Client: The target is regulatory protein RecX from Cardiobacteriaceae: MKNDELARDFERRCLALLAQREYSRAELAAKAADIAPEIVSAVLDKLAADGWQSDQRFCAVWVRSKAERGDGAQKIRQALKQRGIADALIAEQCAQFDWFALAERLYRKKYTKPAHDLKEQAKRQRFLAQRGFSFAEIRHAQSVFESEHHDAHAEHR

The starting binder is: DDRILRRRIAVALYEYFKEKHGPHFKSLGFSDSEIDKPLARLLFSMLGNDFVFFDLDSSSDSDSDDDSDDDDDDDFFSFSAFIRRRRRR

Predicted complex (target, then binder):
């Protein structure tokens, strides 16, 4: 009786949360204070079977949303791992994006002129690193940006 | 044309899911108006990118490092706005 009421209350709370956004299974499980793990698993299995919850959809929406906002793959992977998403799924979803091109896009959005000195260059590297881009992606974005400004000069031939 | 077809499919799926799942939601204490959001969320997550791009505040820019669950209201989807769109005509 009480366990059945706890299961129904937990399911209701999960559905209300899922109406607002996608959640990972682990995120919902973490909200199950004082509920037996078997009951939590049964409710979450039911929600997944009915299509209300999906780690695959959660991961896909997360990667797309954060990539569009200028986050790099390292930051995105870390956040998804913390939310219980399997490494294989993270890799699958992240592989659909060109992180080198995304680093270029963020760099052009943030900066309009070449760095004046090494101090500014290092500051820009830290900015992109804080966003989760790898060193290779950052170097690529800087190289492309410098070439574009050099090529703009060269077009005056 | 594609927009009209997608809308017809979305409405049909919405009505199907409401009939299939509505009694269960009511047994959990949801009112009819409270059911529309979960159904719309499920519907649009199933229909692909064209229907999941309801990020009213995609510009919610400046999230240097936010992983708080409480701050995700901005991903709101409005089924009423979806149904009432005239521009699809």

Consultant: Every structure here, and every gain, loss or tie, is computed rather than measured.

Client: What does Gly29Lys do? This binder loop glycine only grazes target Arg12.

Consultant: The variant scores far below the starting design, with no reliable placement on the target. The loop may need glycine's backbone freedom, or lack room for a side chain.

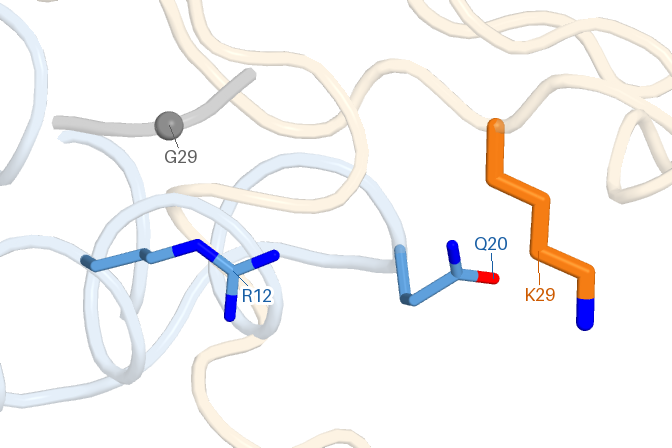
Gly29Lys on the earlier pose near target Arg12 and Gln20, with old side chains gray, new ones orange and target residues blue. In every panel, a dashed line is a polar contact in that particular model; the text goes by what most predictions agree on, which may be fewer bonds.

Client: And His24Lys? The histidine, in the binder's first helix, hydrogen-bonds to target Glu11.

Consultant: It is predicted to bind more weakly, and its pose is uncertain. Although lysine could pair with glutamate, histidine's compact ring probably presents a better-placed hydrogen bond.

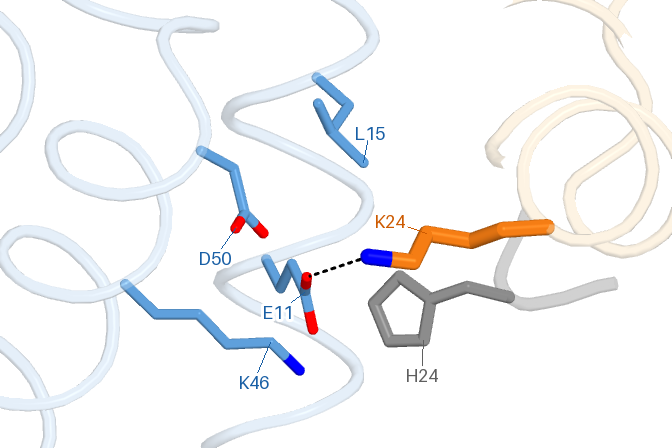
His24Lys with target Glu11, Leu15, Lys46 and Asp50.

Client: What about Asp50Thr with Phe53Asp? Neither binder loop residue has a lasting target contact.

Consultant: The pair scores above the start and becomes the current lead. The pose shifts, Thr50 brushes target Arg64, and Asp53 makes no consistent contact. That explains little, and neither mutation can be credited alone.

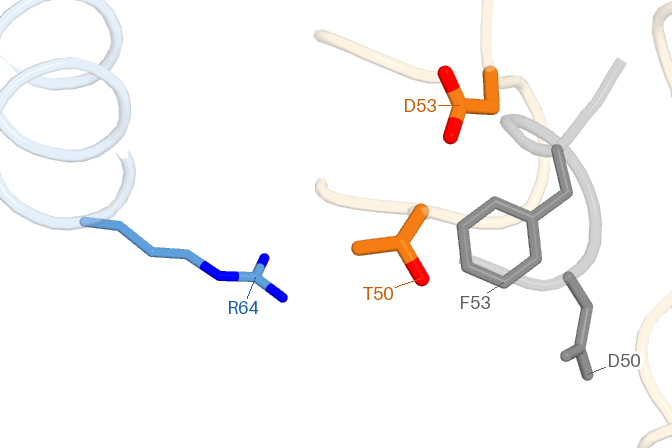
Asp50Thr and Phe53Asp near target Arg64, with the old binder laid onto the new pose.

Client: How does Arg41Asn fare? In the binder's second helix, Arg41 lies against target Ala19 and Gln20 and hydrogen-bonds to both backbones.

Consultant: Predicted binding is weaker. Asn41 keeps only the bond to Ala19. As the binder moves, its Pro38 settles against Ala19 but its Phe17 leaves target Trp52. Asparagine seems too short to span both partners.

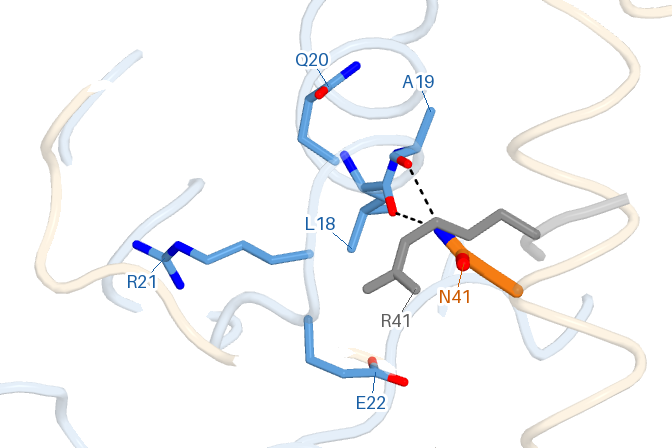
Arg41Asn beside target Leu18 through Glu22.

Client: Suppose we combine Leu39Arg and Ser45Gly in that helix. Leu39 skims target Trp52, while Ser45 hydrogen-bonds to target Glu22 and Arg57.

Consultant: This scores far below the current lead. Arg39 still only skims Trp52, and Gly45 retains just a backbone bond to Arg57. The shifted binder adds contacts from Arg41 to target Arg21 and from Phe79 to target Arg64 and Glu68. Losing serine's hydroxyl or placing charge beside tryptophan could be responsible; the trial cannot separate them.

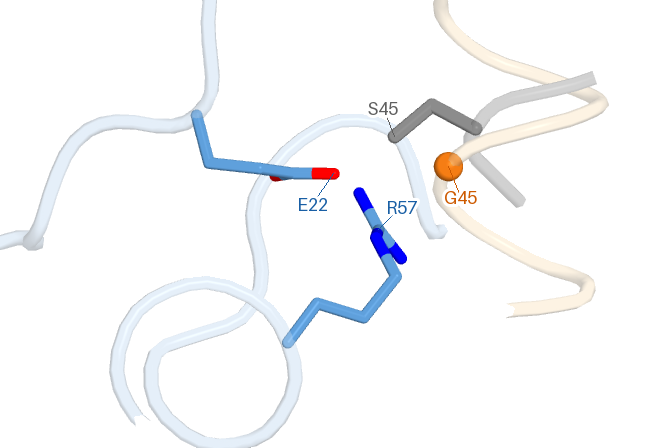
Ser45Gly with target Glu22 and Arg57.

Client: What happens with Phe30Met? This binder loop residue rests against target Arg12.

Consultant: The variant is predicted to bind much more weakly, with no dependable pose. Methionine is hydrophobic too, but presumably cannot replace a flat ring lying against arginine.

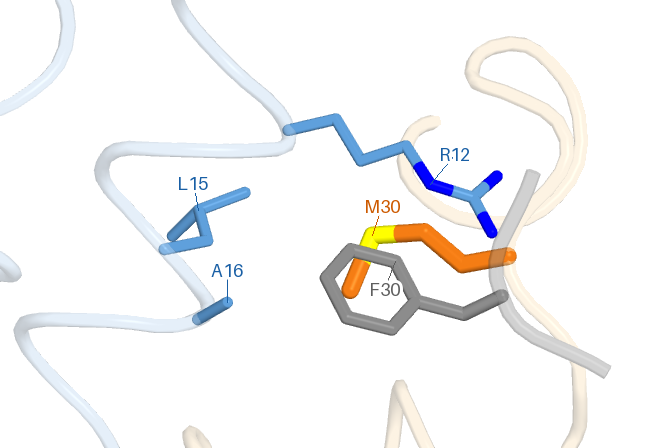
Phe30Met with target Arg12, Leu15 and Ala16.

Client: And Phe17Tyr, where the binder's first helix presses on target Trp52?

Consultant: It scores below the current lead. Tyr17 gives up Trp52 and just reaches target Asp50, while the shift brings binder Pro38 onto target Ala19. The added hydroxyl may suit this nonpolar contact poorly.

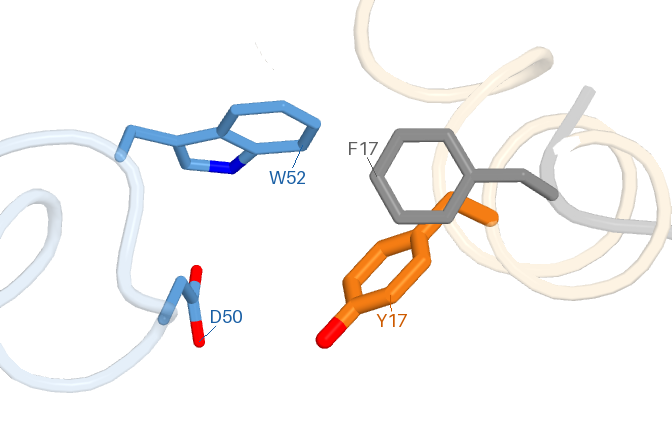
Phe17Tyr with target Asp50 and Trp52.

Client: How about Phe30Arg with Leu39Phe? The old residues meet target Arg12 and, faintly, Trp52, respectively.

Consultant: Together they score far below the current lead, and the binder's position is unresolved. Arg30 would remove the ring and put positive charge near Arg12. That fits the methionine result, though Phe39 may contribute.

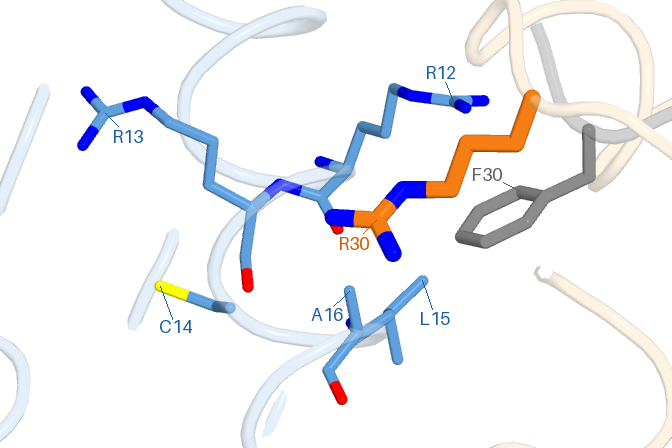
Phe30Arg on the earlier pose beside target Arg12 through Ala16.

Client: What does Gly29Tyr do at the loop's light contact with target Arg12?

Consultant: Much weaker binding is predicted, without a trustworthy pose. With lysine and tyrosine faring alike, backbone shape or crowding is a likelier cause than charge.

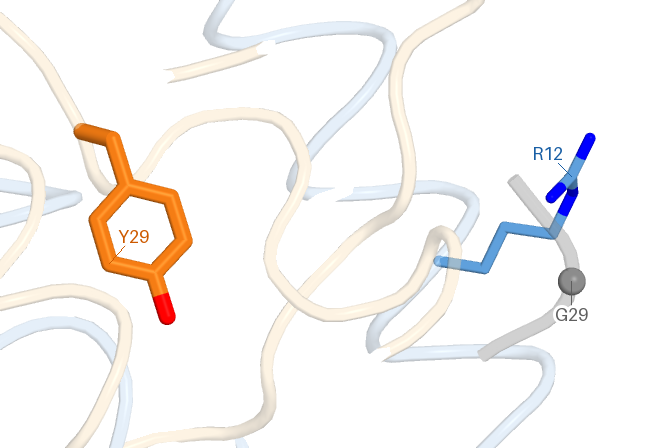
Gly29Tyr on the earlier pose near target Arg12.

Client: And Leu42Val? That leucine, in the binder's second helix, sits against target Leu18 and Trp52.

Consultant: It scores far below the current lead, and no convincing pose emerges. Valine may lack the necessary reach, and branching next to the backbone makes it less suited to a helix.

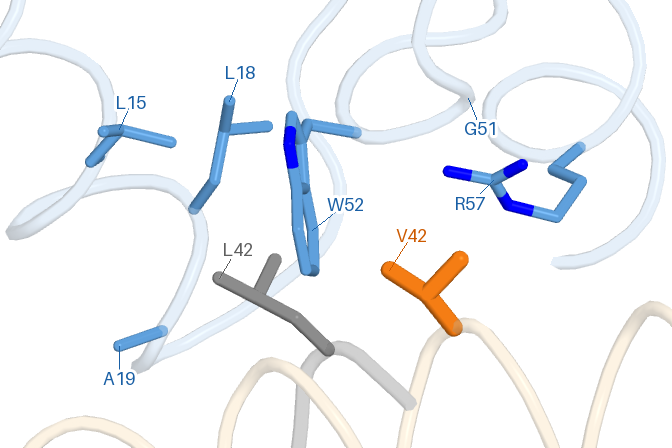
Leu42Val with target Leu15, Leu18, Ala19, Gly51, Trp52 and Arg57.

Client: What about Arg41Met, replacing the arginine that lies along target Ala19 and Gln20 and bonds to their backbones?

Consultant: This is predicted to bind more weakly. Met41 touches Ala19 but forms neither hydrogen bond. In the altered pose, binder Ser27 gains a backbone bond to target Arg8, and binder Phe17 loses Trp52. Taken with asparagine, this suggests the position needs both length and hydrogen-bond donors.

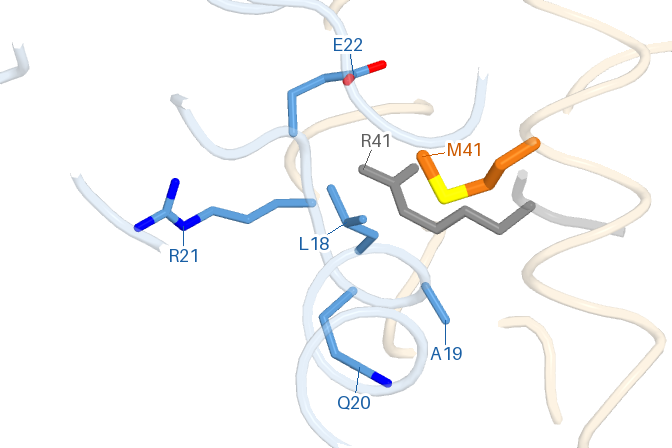
Arg41Met beside target Leu18 through Glu22.

Client: How does Pro38Ile fare? This proline in the binder's second helix hardly meets target Ala19.

Consultant: It scores above the current lead and replaces it. Ile38 packs against Ala19, and the binder resettles, adding contacts from His21 to target Asp50 and Leu39 to target Trp52, plus Ser27's backbone bond to target Arg8. A larger hydrophobic side chain probably fills this spot better.

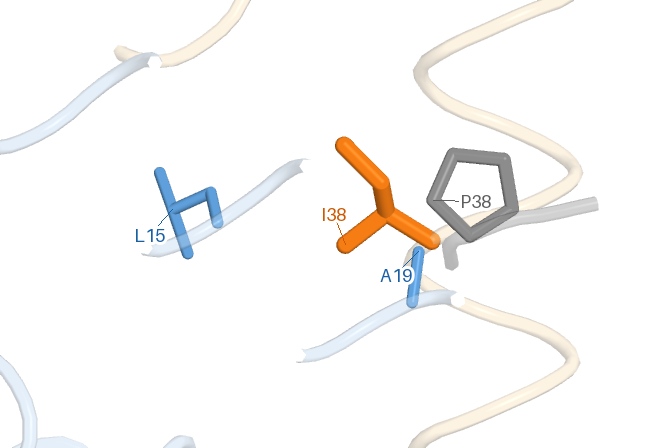
Pro38Ile with target Leu15 and Ala19.

Client: And Leu56Pro, at a binder loop position with no persistent target contact?

Consultant: It scores about level with the current lead and is not kept. The pose moves, but Pro56 makes no lasting contact either, which may explain the tolerance.

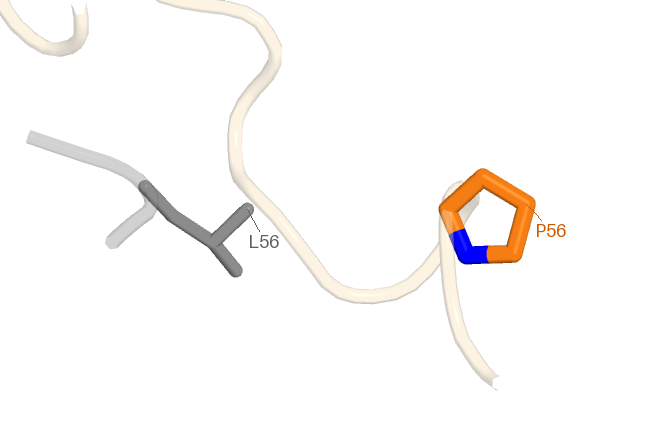
Leu56Pro, with the old binder laid onto the new pose and no target residue close enough to draw.

Client: What does Leu42Arg do? In the current lead, the leucine leans on target Trp52.

Consultant: The variant is predicted to bind more tightly and becomes the current lead. Arg42 packs against target Gly51 and Trp52 and hydrogen-bonds to the Gly51 backbone, despite the like charge of target Arg57 nearby. The pose adjusts: binder Ile38 trades Ala19 for target Leu15 and Trp52, and binder Met46 leaves Gly51. Arginine apparently offers the reach valine lacks, plus a polar tip.

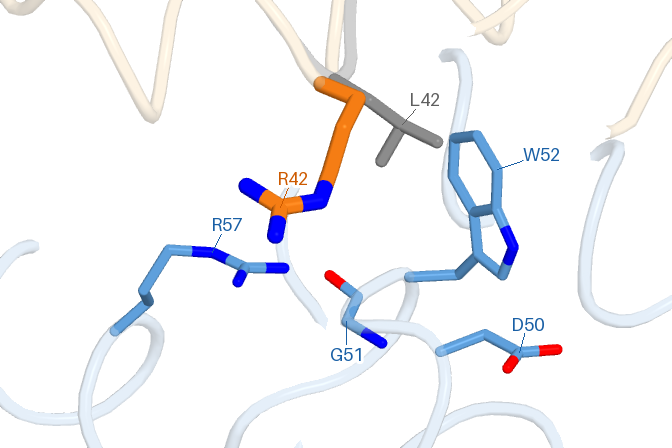
Leu42Arg with target Asp50, Gly51, Trp52 and Arg57.

Client: What about Phe25Tyr with Asp72Glu? Phe25, in the binder's first helix, contacts target Leu15 and Trp52, while Asp72, in a loop, has no regular partner.

Consultant: The pair scores far below the current lead. In a shifted pose, Tyr25 keeps both contacts and adds a hydrogen bond to Trp52, and Glu72 makes a backbone bond to target Arg69. These contacts do not explain the drop. Burying a hydroxyl might be costly, but neither mutation appears alone.

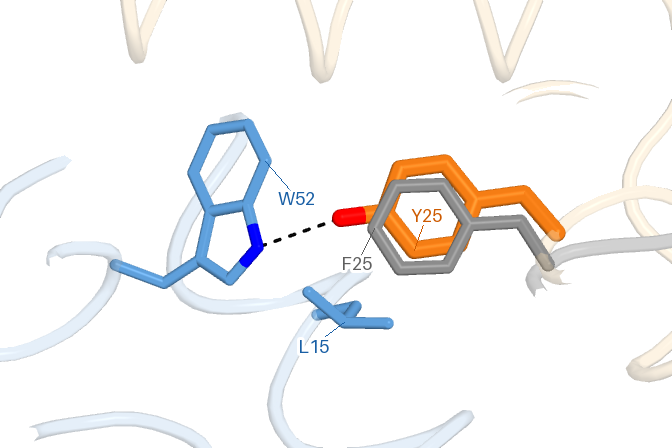
Phe25Tyr with target Leu15 and Trp52.

Client: Which design comes out best overall?

Consultant: The one carrying Pro38Ile, Leu42Arg, Asp50Thr and Phe53Asp. It scores far above the start, with a confidently predicted interface: DDRILRRRIAVALYEYFKEKHGPHFKSLGFSDSEIDKILARRLFSMLGNTFVDFDLDSSSDSDSDDDSDDDDDDDFFSFSAFIRRRRRR

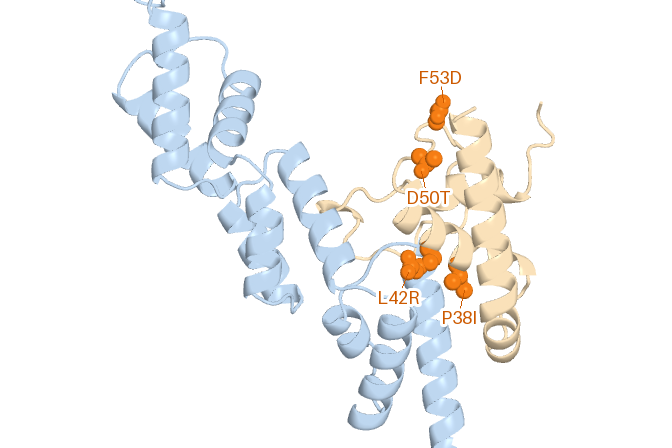
The final complex, with the target pale blue, the binder pale orange and side chains differing from the start as orange spheres.

Client: So what does this target want from a binder?

Consultant: The predictions favor covering target Leu15 and Trp52 with hydrophobic side chains. Binder Phe25 and Ile38 meet both, with His21 and Leu39 also on Trp52. Along the target's first helix, binder Leu28 contacts Arg8, Glu11 and Arg12, and an aromatic ring at binder position 30 covers Arg12 and Leu15, preceded by glycine at 29.

Around that patch, they favor well-placed polar groups: binder His24 bonding to target Glu11 and Lys46, Arg41 lying along target Ala19 to Arg21, and Arg42 reaching the target's Gly51 backbone.

They disfavor bulky residues at binder position 29, losing the ring at 30, lysine at 24, tyrosine at 17, and shortening the side chain at 41 or using valine at 42. Tyrosine at 25, glycine at 45 and replacements at 39 warrant caution, though each appears only alongside another mutation.